Our target is a bacterial DUF4160 domain-containing protein.

Target sequence: MPRIKGIPGPYRFFFTSFDCIEPPHVHVERENKTCKFWLEPLGLARSHGFSARELNAIRRIIQTHRAIILEVWHEHCG

Starting antibody Fv, each chain numbered sequentially: VH: QVQLQESGPGLVKPSETLSLTCTVSGSSSKYASYHWVRQPPGKGLEGLGVITGRGKAYYNSALMSRVTISKDNSKSQVSLKMSSLTAADTAVYYCARNEPREGKQVWGQGTTVTVSS VL: DIQMTQSPSSLSASLGDRVTISCSASQGIMDNLNWYQQKPDGTVKLLIYYASELQSGVPSRFSGSGSGTDYTLTISSLQPEDIATYYCQQLYSSSVTFGGGTKLEIK

Predicted complex (target, then binder):
Amino acid sequence: MPRIKGIPGPYRFFFTSFDCIEPPHVHVERENKTCKFWLEPLGLARSHGFSARELNAIRRIIQTHRAIILEVWHEHCG
Amino acid sequence: QVQLQESGPGLVKPSETLSLTCTVSGSSSKYASYHWVRQPPGKGLEGLGVITGRGKAYYNSALMSRVTISKDNSKSQVSLKMSSLTAADTAVYYCARNEPREGKQVWGQGTTVTVSS
Amino acid sequence: DIQMTQSPSSLSASLGDRVTISCSASQGIMDNLNWYQQKPDGTVKLLIYYASELQSGVPSRFSGSGSGTDYTLTISSLQPEDIATYYCQQLYSSSVTFGGGTKLEIK
């Protein structure tokens, strides 16, 4: 389960082994809450459990780290 | 709107190589994936493989030794090659485009391939 | 490869009936599941994506549910044009696989 390291805060950012047949995206989790964001362009794909306030915070974190998240996605999926 | 059209031979002899082309119109997504799917007469849909927008192909494990999927972005074409044909490869062959950010998947109408002496 | 088991293989129902079709994956697929309708003429149409999202232009009598390994397609009130074969498909693994299909007929 590849986790993206170096993103501060309470959220886990990760890829699954099988994400590679879709456009670039990242999974985000905290406790029992999950979401998925497209990276190009940045946009919410799915959410379970996160409030709108939390999703806005996650979006800003992804915006700040988009380049490295995309780089890791490309390394993961080729 | 995106449209897909399969083309290729209708009749092919056993042991030969099948070559099919899916022509894509109306698309500009570099991350759309393309699937090849077949349906033998009276049977269900069988996935053959997928090629990602970046050109990496993944295959059905039962067929991977015989199947190659490729893209030509300059011609907006996705190709299927299948070697060592037998009568069991007789089917309707479809291509399909998956782009989940657009919320739509598009299928071609299919092309019938008969493998017979 | 992830095996997709679809049941029943065929189904006969009356107009207006609620119809339920099941699909089970050999491992969790995180809602990466599509439902397709194939009309008798061979035309294939996406109905549901991400297990529960209704494709644009699909009547609201179609719905999808489930999670993990077990998923369901429901037709709330069967109509004559719903005569078709229905397929589930997992898109979780790169070896994308289909269920065996459910042929739906009207009594």

Every structure and binding outcome here comes from prediction, and none has been measured.

We begin with VH R54T + VH E99M + VL Y92W, predicted to bind far more loosely than the starting design, our incumbent. VH Arg54 had hydrogen-bonded to the backbone of target Gly78, VH Glu99 grazed target Pro23, and VL Tyr92 lay against target Phe18. The mutant has no reliable placement, so we cannot single out a cause.

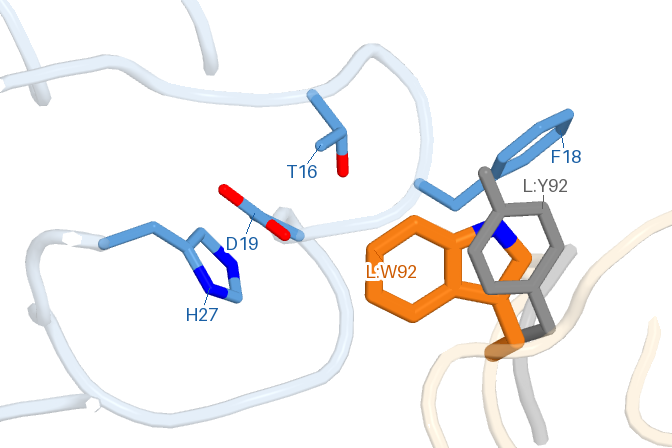
VL Y92W is shown near target Thr16, Phe18, Asp19 and His27, with the old side chain gray, the new one orange and target residues blue. The close-ups each come from a single predicted structure, whose polar contacts are dashed; the text follows the consensus of the predictions, so the two can differ.

After VH K30Y + VH V50L + VL Y50W, predicted binding is sharply reduced, and the pose is again uncertain. The two VH positions had only marginal contacts, but VL Tyr50 hydrogen-bonded to target Glu22 and Lys36. Tryptophan lacks that hydroxyl, which may contribute.

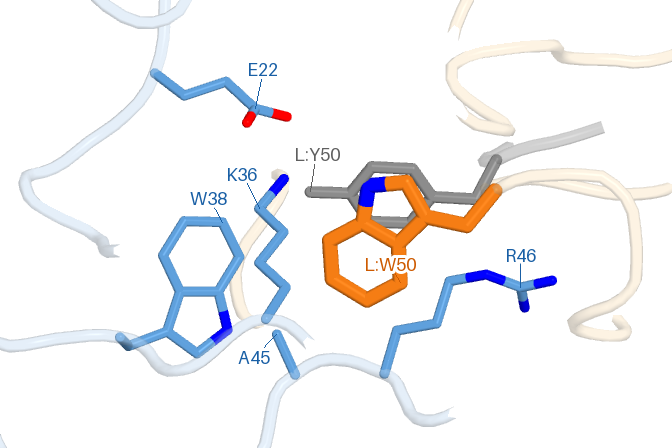
VL Y50W is shown with target Glu22, Lys36, Trp38 and Arg46.

In our screen, VH G53Y + VH G103K + VL Y92H is predicted to strengthen binding, and becomes the incumbent. In CDR-H2, VH Gly53 made no lasting contact, whereas tyrosine lies against target Pro23 and Pro24. VL His92 keeps the Phe18 contact, VH Lys103 finds no stable partner, and VH Arg101 gains a hydrogen bond to the target's Pro41 backbone. Aromatic rings pair well with prolines, making the tyrosine a plausible, though unisolated, contributor.

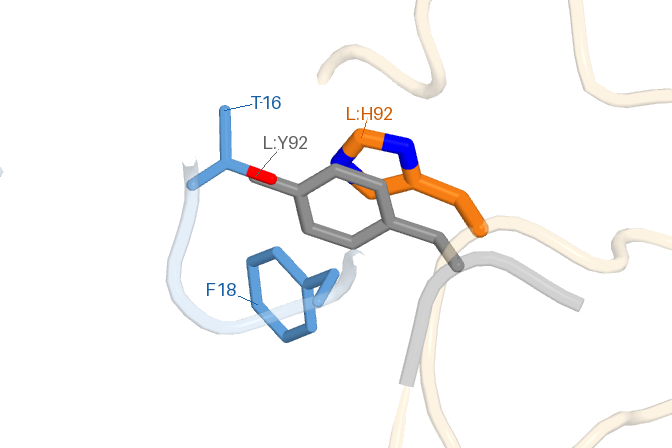
VL Y92H is shown beside target Thr16 and Phe18.

For VH R101Y + VL S94G, computed affinity matches the incumbent's, so we keep neither change. In CDR-H3, tyrosine retains arginine's contacts with target Trp38 and Pro41, adds Pro23 and Glu40, and moves the backbone hydrogen bond from Pro41 to Glu40. Positive charge seems dispensable here. VL position 94 only brushes target Ile21 either way.

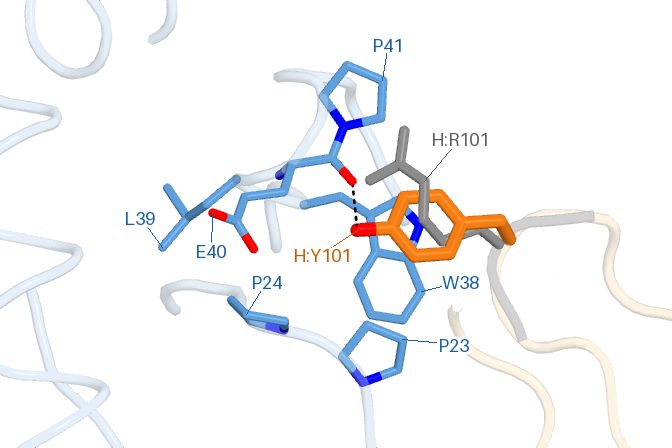
VH R101Y is shown among target Pro23, Trp38, Glu40 and Pro41.

The mutant VH T52S + VH R101P + VL M30R is expected to bind much more loosely, and yields no trustworthy pose. VH Thr52 had rested on target Ile21, and VL Met30 on target His27. Proline cannot donate a hydrogen bond and constrains the loop, so VH position 101 is one suspect.

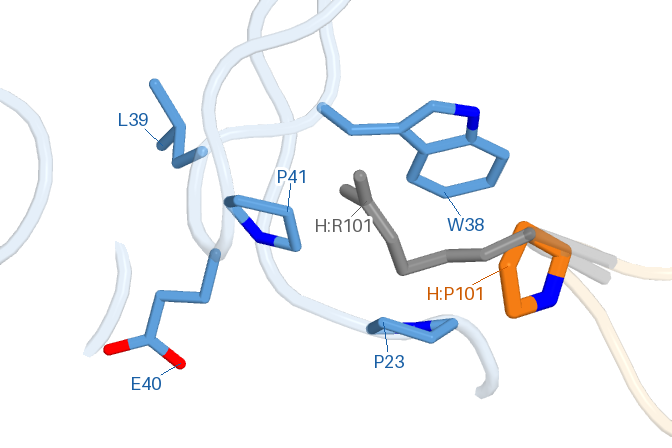
VH R101P is shown with target Trp38, Glu40 and Pro41.

With VH T52L + VH Y53I + VL L91I, modelled binding is reduced, and the antibody sits differently. VH position 52 leaves target Ile21 for Ser17 and His76, and VH position 53 leaves the prolines for Cys77. VL Ile91 meets target Phe18, where leucine had skimmed Ile21. The new contacts apparently do not repay those lost.

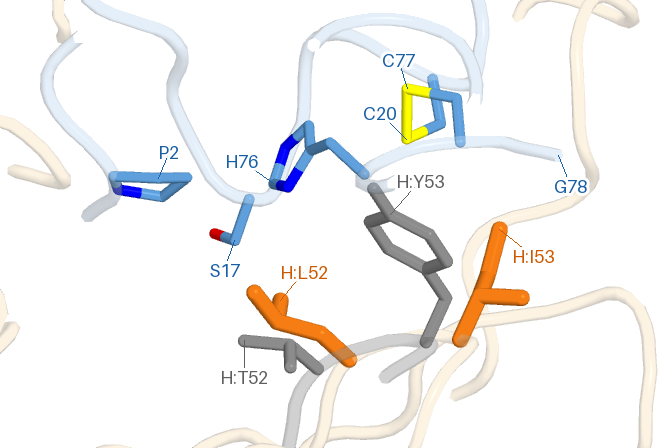
VH Y53I + VH T52L is shown near target Ser17, His76 and Cys77, with the old binder laid onto the new pose.

Next, VH P100M + VH R101T is predicted to weaken binding greatly, leaving no dependable pose. VH Pro100 had nestled against target Pro23 and Trp38, and may also have stiffened CDR-H3. A flexible methionine and a short threonine could disturb both loop shape and reach.

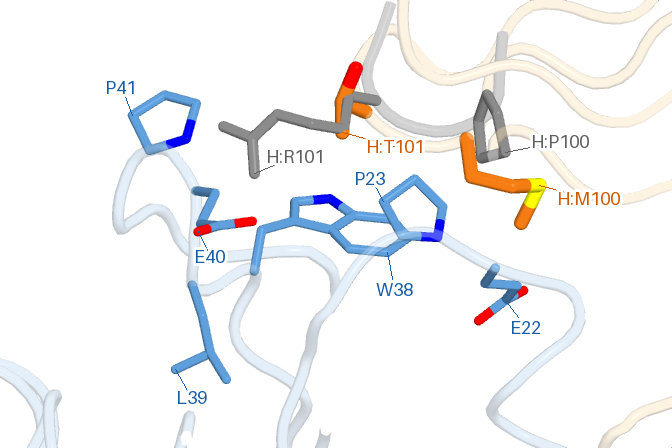
VH R101T + VH P100M is shown with target Pro23, Trp38 and Pro41.

For VH R101H + VL D31N + VL V96H, computed affinity declines. VH His101 touches target Pro23 and Trp38 but loses the backbone hydrogen bond. In CDR-L1, neutral VL Asn31 gives up aspartate's salt bridge to target Arg46, while VL position 96 remains at the fringe of Ile21. Either polar loss could matter.

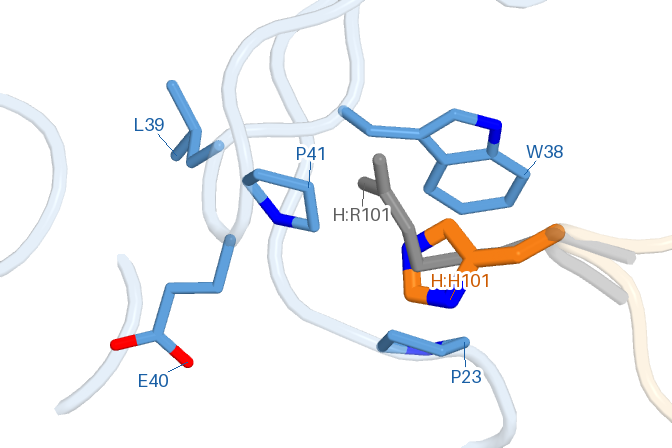
VH R101H is shown among target Pro23, Trp38, Glu40 and Pro41.

VL S94T is predicted to be on par with the incumbent, which stays. Threonine's extra methyl group in CDR-L3 turns a glancing contact with target Ile21 into proper packing, without evident benefit.

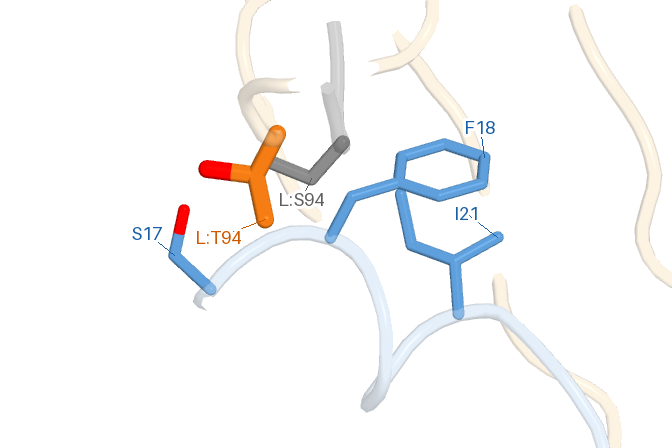
VL S94T is shown beside target Ser17, Phe18 and Ile21.

After VL Q55L, modelled binding is essentially unchanged, and we do not keep it. Neither side chain makes lasting contact with the target, which probably explains why.

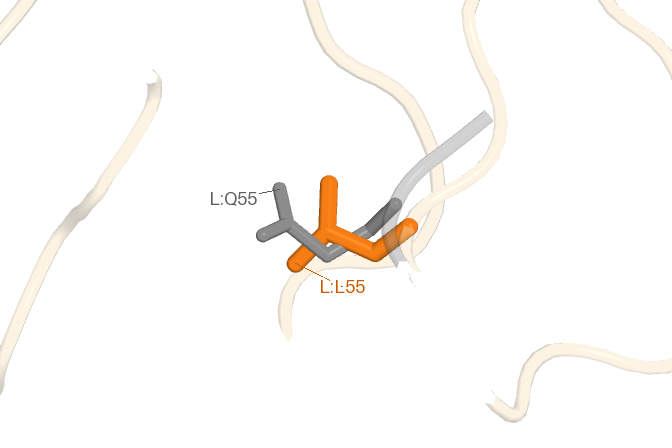
VL Q55L is shown with no target residue close enough to draw.

Our screen predicts that VH T52W + VH R54Y weakens binding severely, with no convincing pose. VH Thr52 had packed against target Ile21, while VH Arg54 only grazed Gly78. Both mutants that enlarge position 52 have fared badly, suggesting limited room, though each carries other changes.

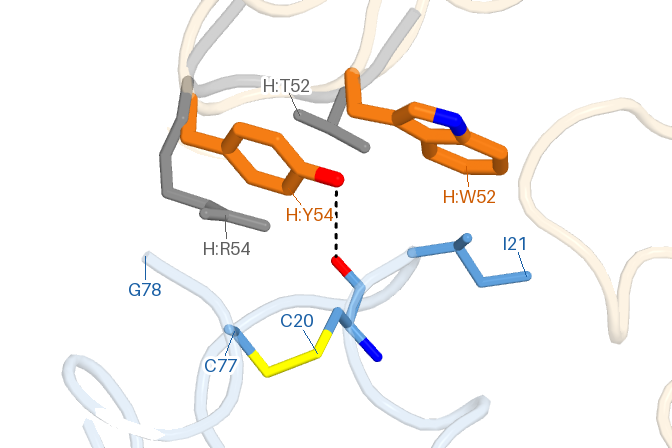
VH R54Y + VH T52W is shown near target Cys20, Ile21, Cys77 and Gly78.

For VH T52S + VH R101P, predicted affinity falls steeply, and the pose is again unresolved. The contacts at stake are with target Ile21, Trp38 and Pro41. VL Met30 is intact this time, so the earlier collapse did not require VL M30R.

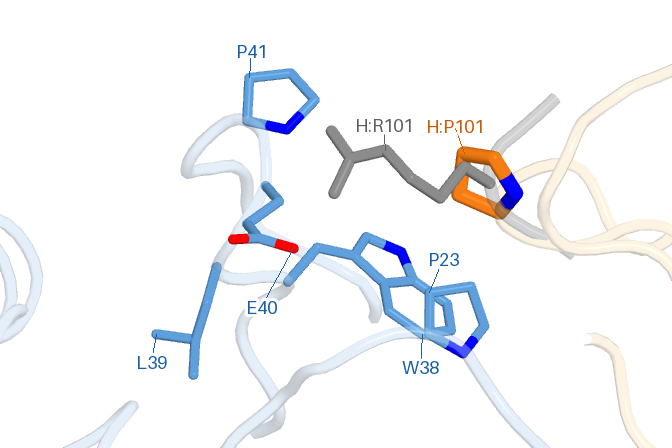
VH R101P is shown with target Pro23, Trp38, Glu40 and Pro41.

VL Y50R + VL S52M, in CDR-L2, is expected to bind about as tightly as the incumbent, and is set aside. VL Tyr50 had packed against target Arg46. Arginine makes a backbone hydrogen bond to that residue but brings positive charge near target Lys36, and these effects may cancel. VL position 52 stays peripheral to Arg46.

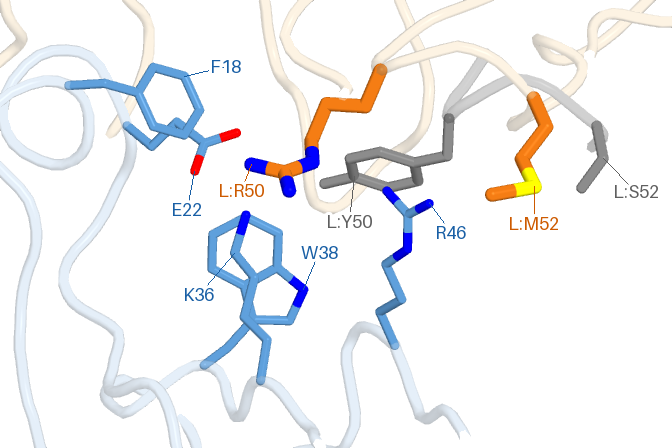
VL Y50R + VL S52M is shown with target Glu22, Lys36 and Arg46.

With VH R101Q, predicted binding is about the same, so arginine stays. Glutamine touches target Pro23 and Trp38 and, like tyrosine, hydrogen-bonds to the Glu40 backbone in place of Pro41. Again, a neutral donor seems sufficient.

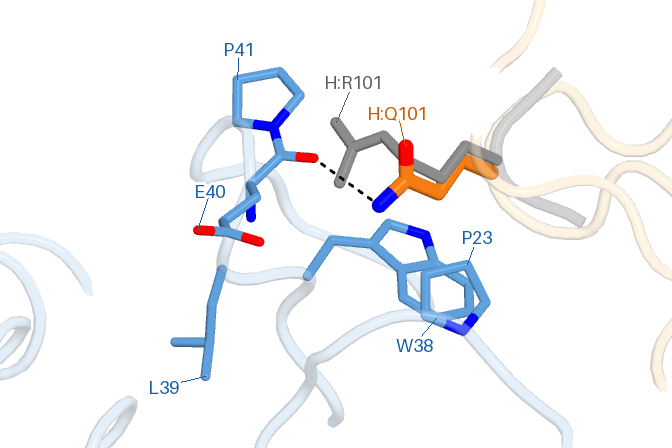
VH R101Q is shown among target Pro23, Trp38, Glu40 and Pro41.

VH R101T alone is predicted to weaken binding. Threonine touches target Pro23 and Trp38 but, like histidine, makes no bond to the backbone, which suggests that this bond matters. The decline is milder than with VH P100M alongside, so replacing that proline probably did additional harm.

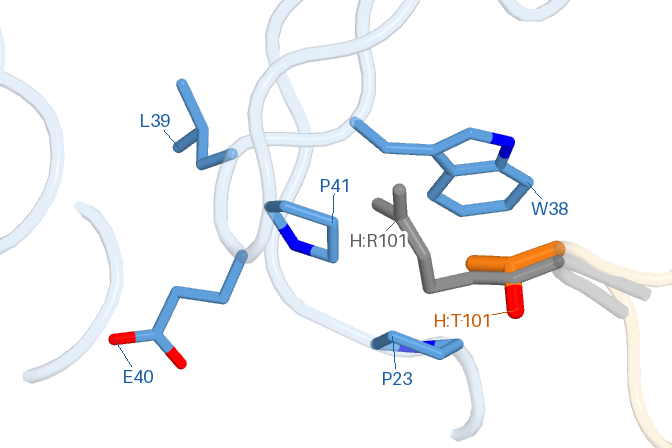
VH R101T is shown among target Pro23, Trp38, Glu40 and Pro41.

For VH T52S alone, computed affinity improves, giving us a new incumbent. Serine keeps the contact with target Ile21, and the pose shifts. VH Tyr53 trades target Pro24 for Glu22, VL Met30 reaches Met1, and VL Asp31 hydrogen-bonds to Thr34, while VH Tyr31 loses its packing on Glu40 and VH Pro100 on Pro23. Removing a methyl group may let the antibody settle better. This also implicates VH R101P in the two collapses that included this serine.

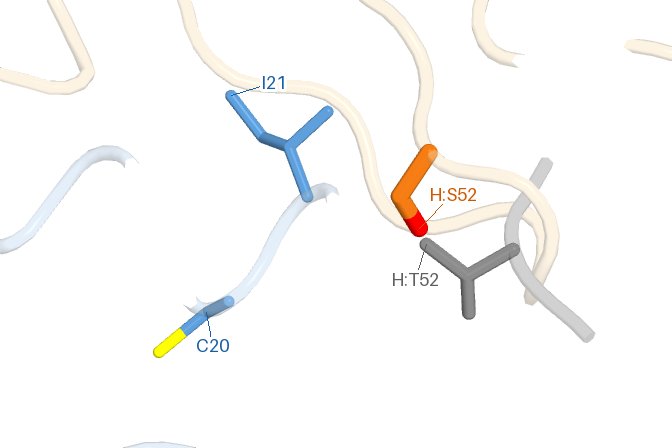
VH T52S is shown beside target Cys20 and Ile21.

VL M30S + VL Y49D is predicted to bind more tightly than the incumbent, and replaces it. VL Ser30 gives up methionine's contacts with target Met1 and His27, keeps Phe14, and hydrogen-bonds to Glu29. In the framework, VL Asp49 replaces tyrosine's packing on target Arg46 with a salt bridge, and VL Glu53 forms another. Both changes plausibly suit their charged partners, but we cannot divide the credit.

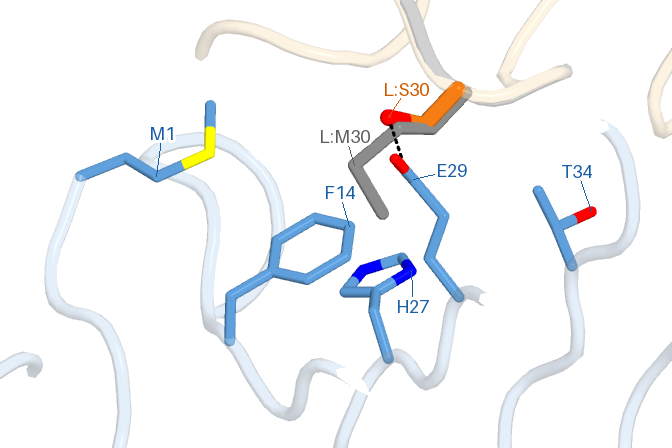
VL M30S is shown with target Met1, Phe14, His27 and Glu29.

That mutant is our best overall, carrying VH T52S + VH G53Y + VH G103K + VL M30S + VL Y49D + VL Y92H. It is predicted to bind far better than the starting design, with moderate confidence in the interface.

Final sequences: VH: QVQLQESGPGLVKPSETLSLTCTVSGSSSKYASYHWVRQPPGKGLEGLGVISYRGKAYYNSALMSRVTISKDNSKSQVSLKMSSLTAADTAVYYCARNEPREKKQVWGQGTTVTVSS VL: DIQMTQSPSSLSASLGDRVTISCSASQGISDNLNWYQQKPDGTVKLLIDYASELQSGVPSRFSGSGSGTDYTLTISSLQPEDIATYYCQQLHSSSVTFGGGTKLEIK

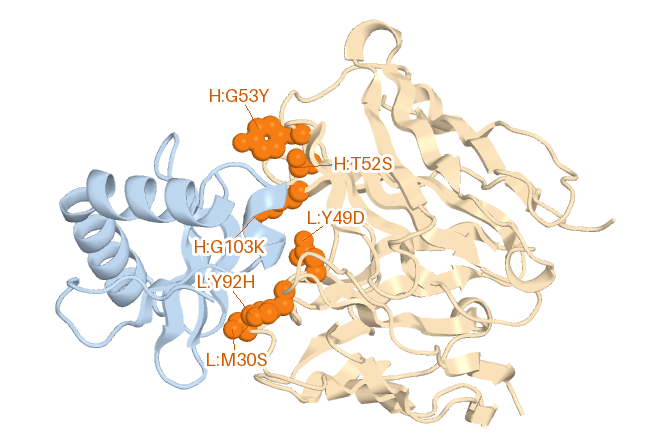
The final complex is shown with the target pale blue, the binder pale orange and side chains that differ from the start as orange spheres.

So what does this target want? Along its Ile21, Glu22 and Pro23, the predictions favor small serine at VH 52 beside tyrosine at VH 53, supported by VH Val50, Tyr58 and Tyr31. At target Trp38, they favor VH Pro100 followed by a residue able to hydrogen-bond to the Glu40 or Pro41 backbone, with arginine, glutamine and tyrosine faring alike.

On the VL side, they favor acidic residues at 49 and 53 facing target Arg46, and polar Ser30 and Asp31 bonding to target Glu29, Thr34 and His48. VL Leu91, His92, Ser94 and Val96 cover the target's Thr16 to Phe18, although changes at VL 94 made little difference.

The predictions argue against proline or threonine at VH 101 and, less firmly because other changes came along, against bulk at VH 52, replacing VH Pro100, or neutralizing VL Asp31.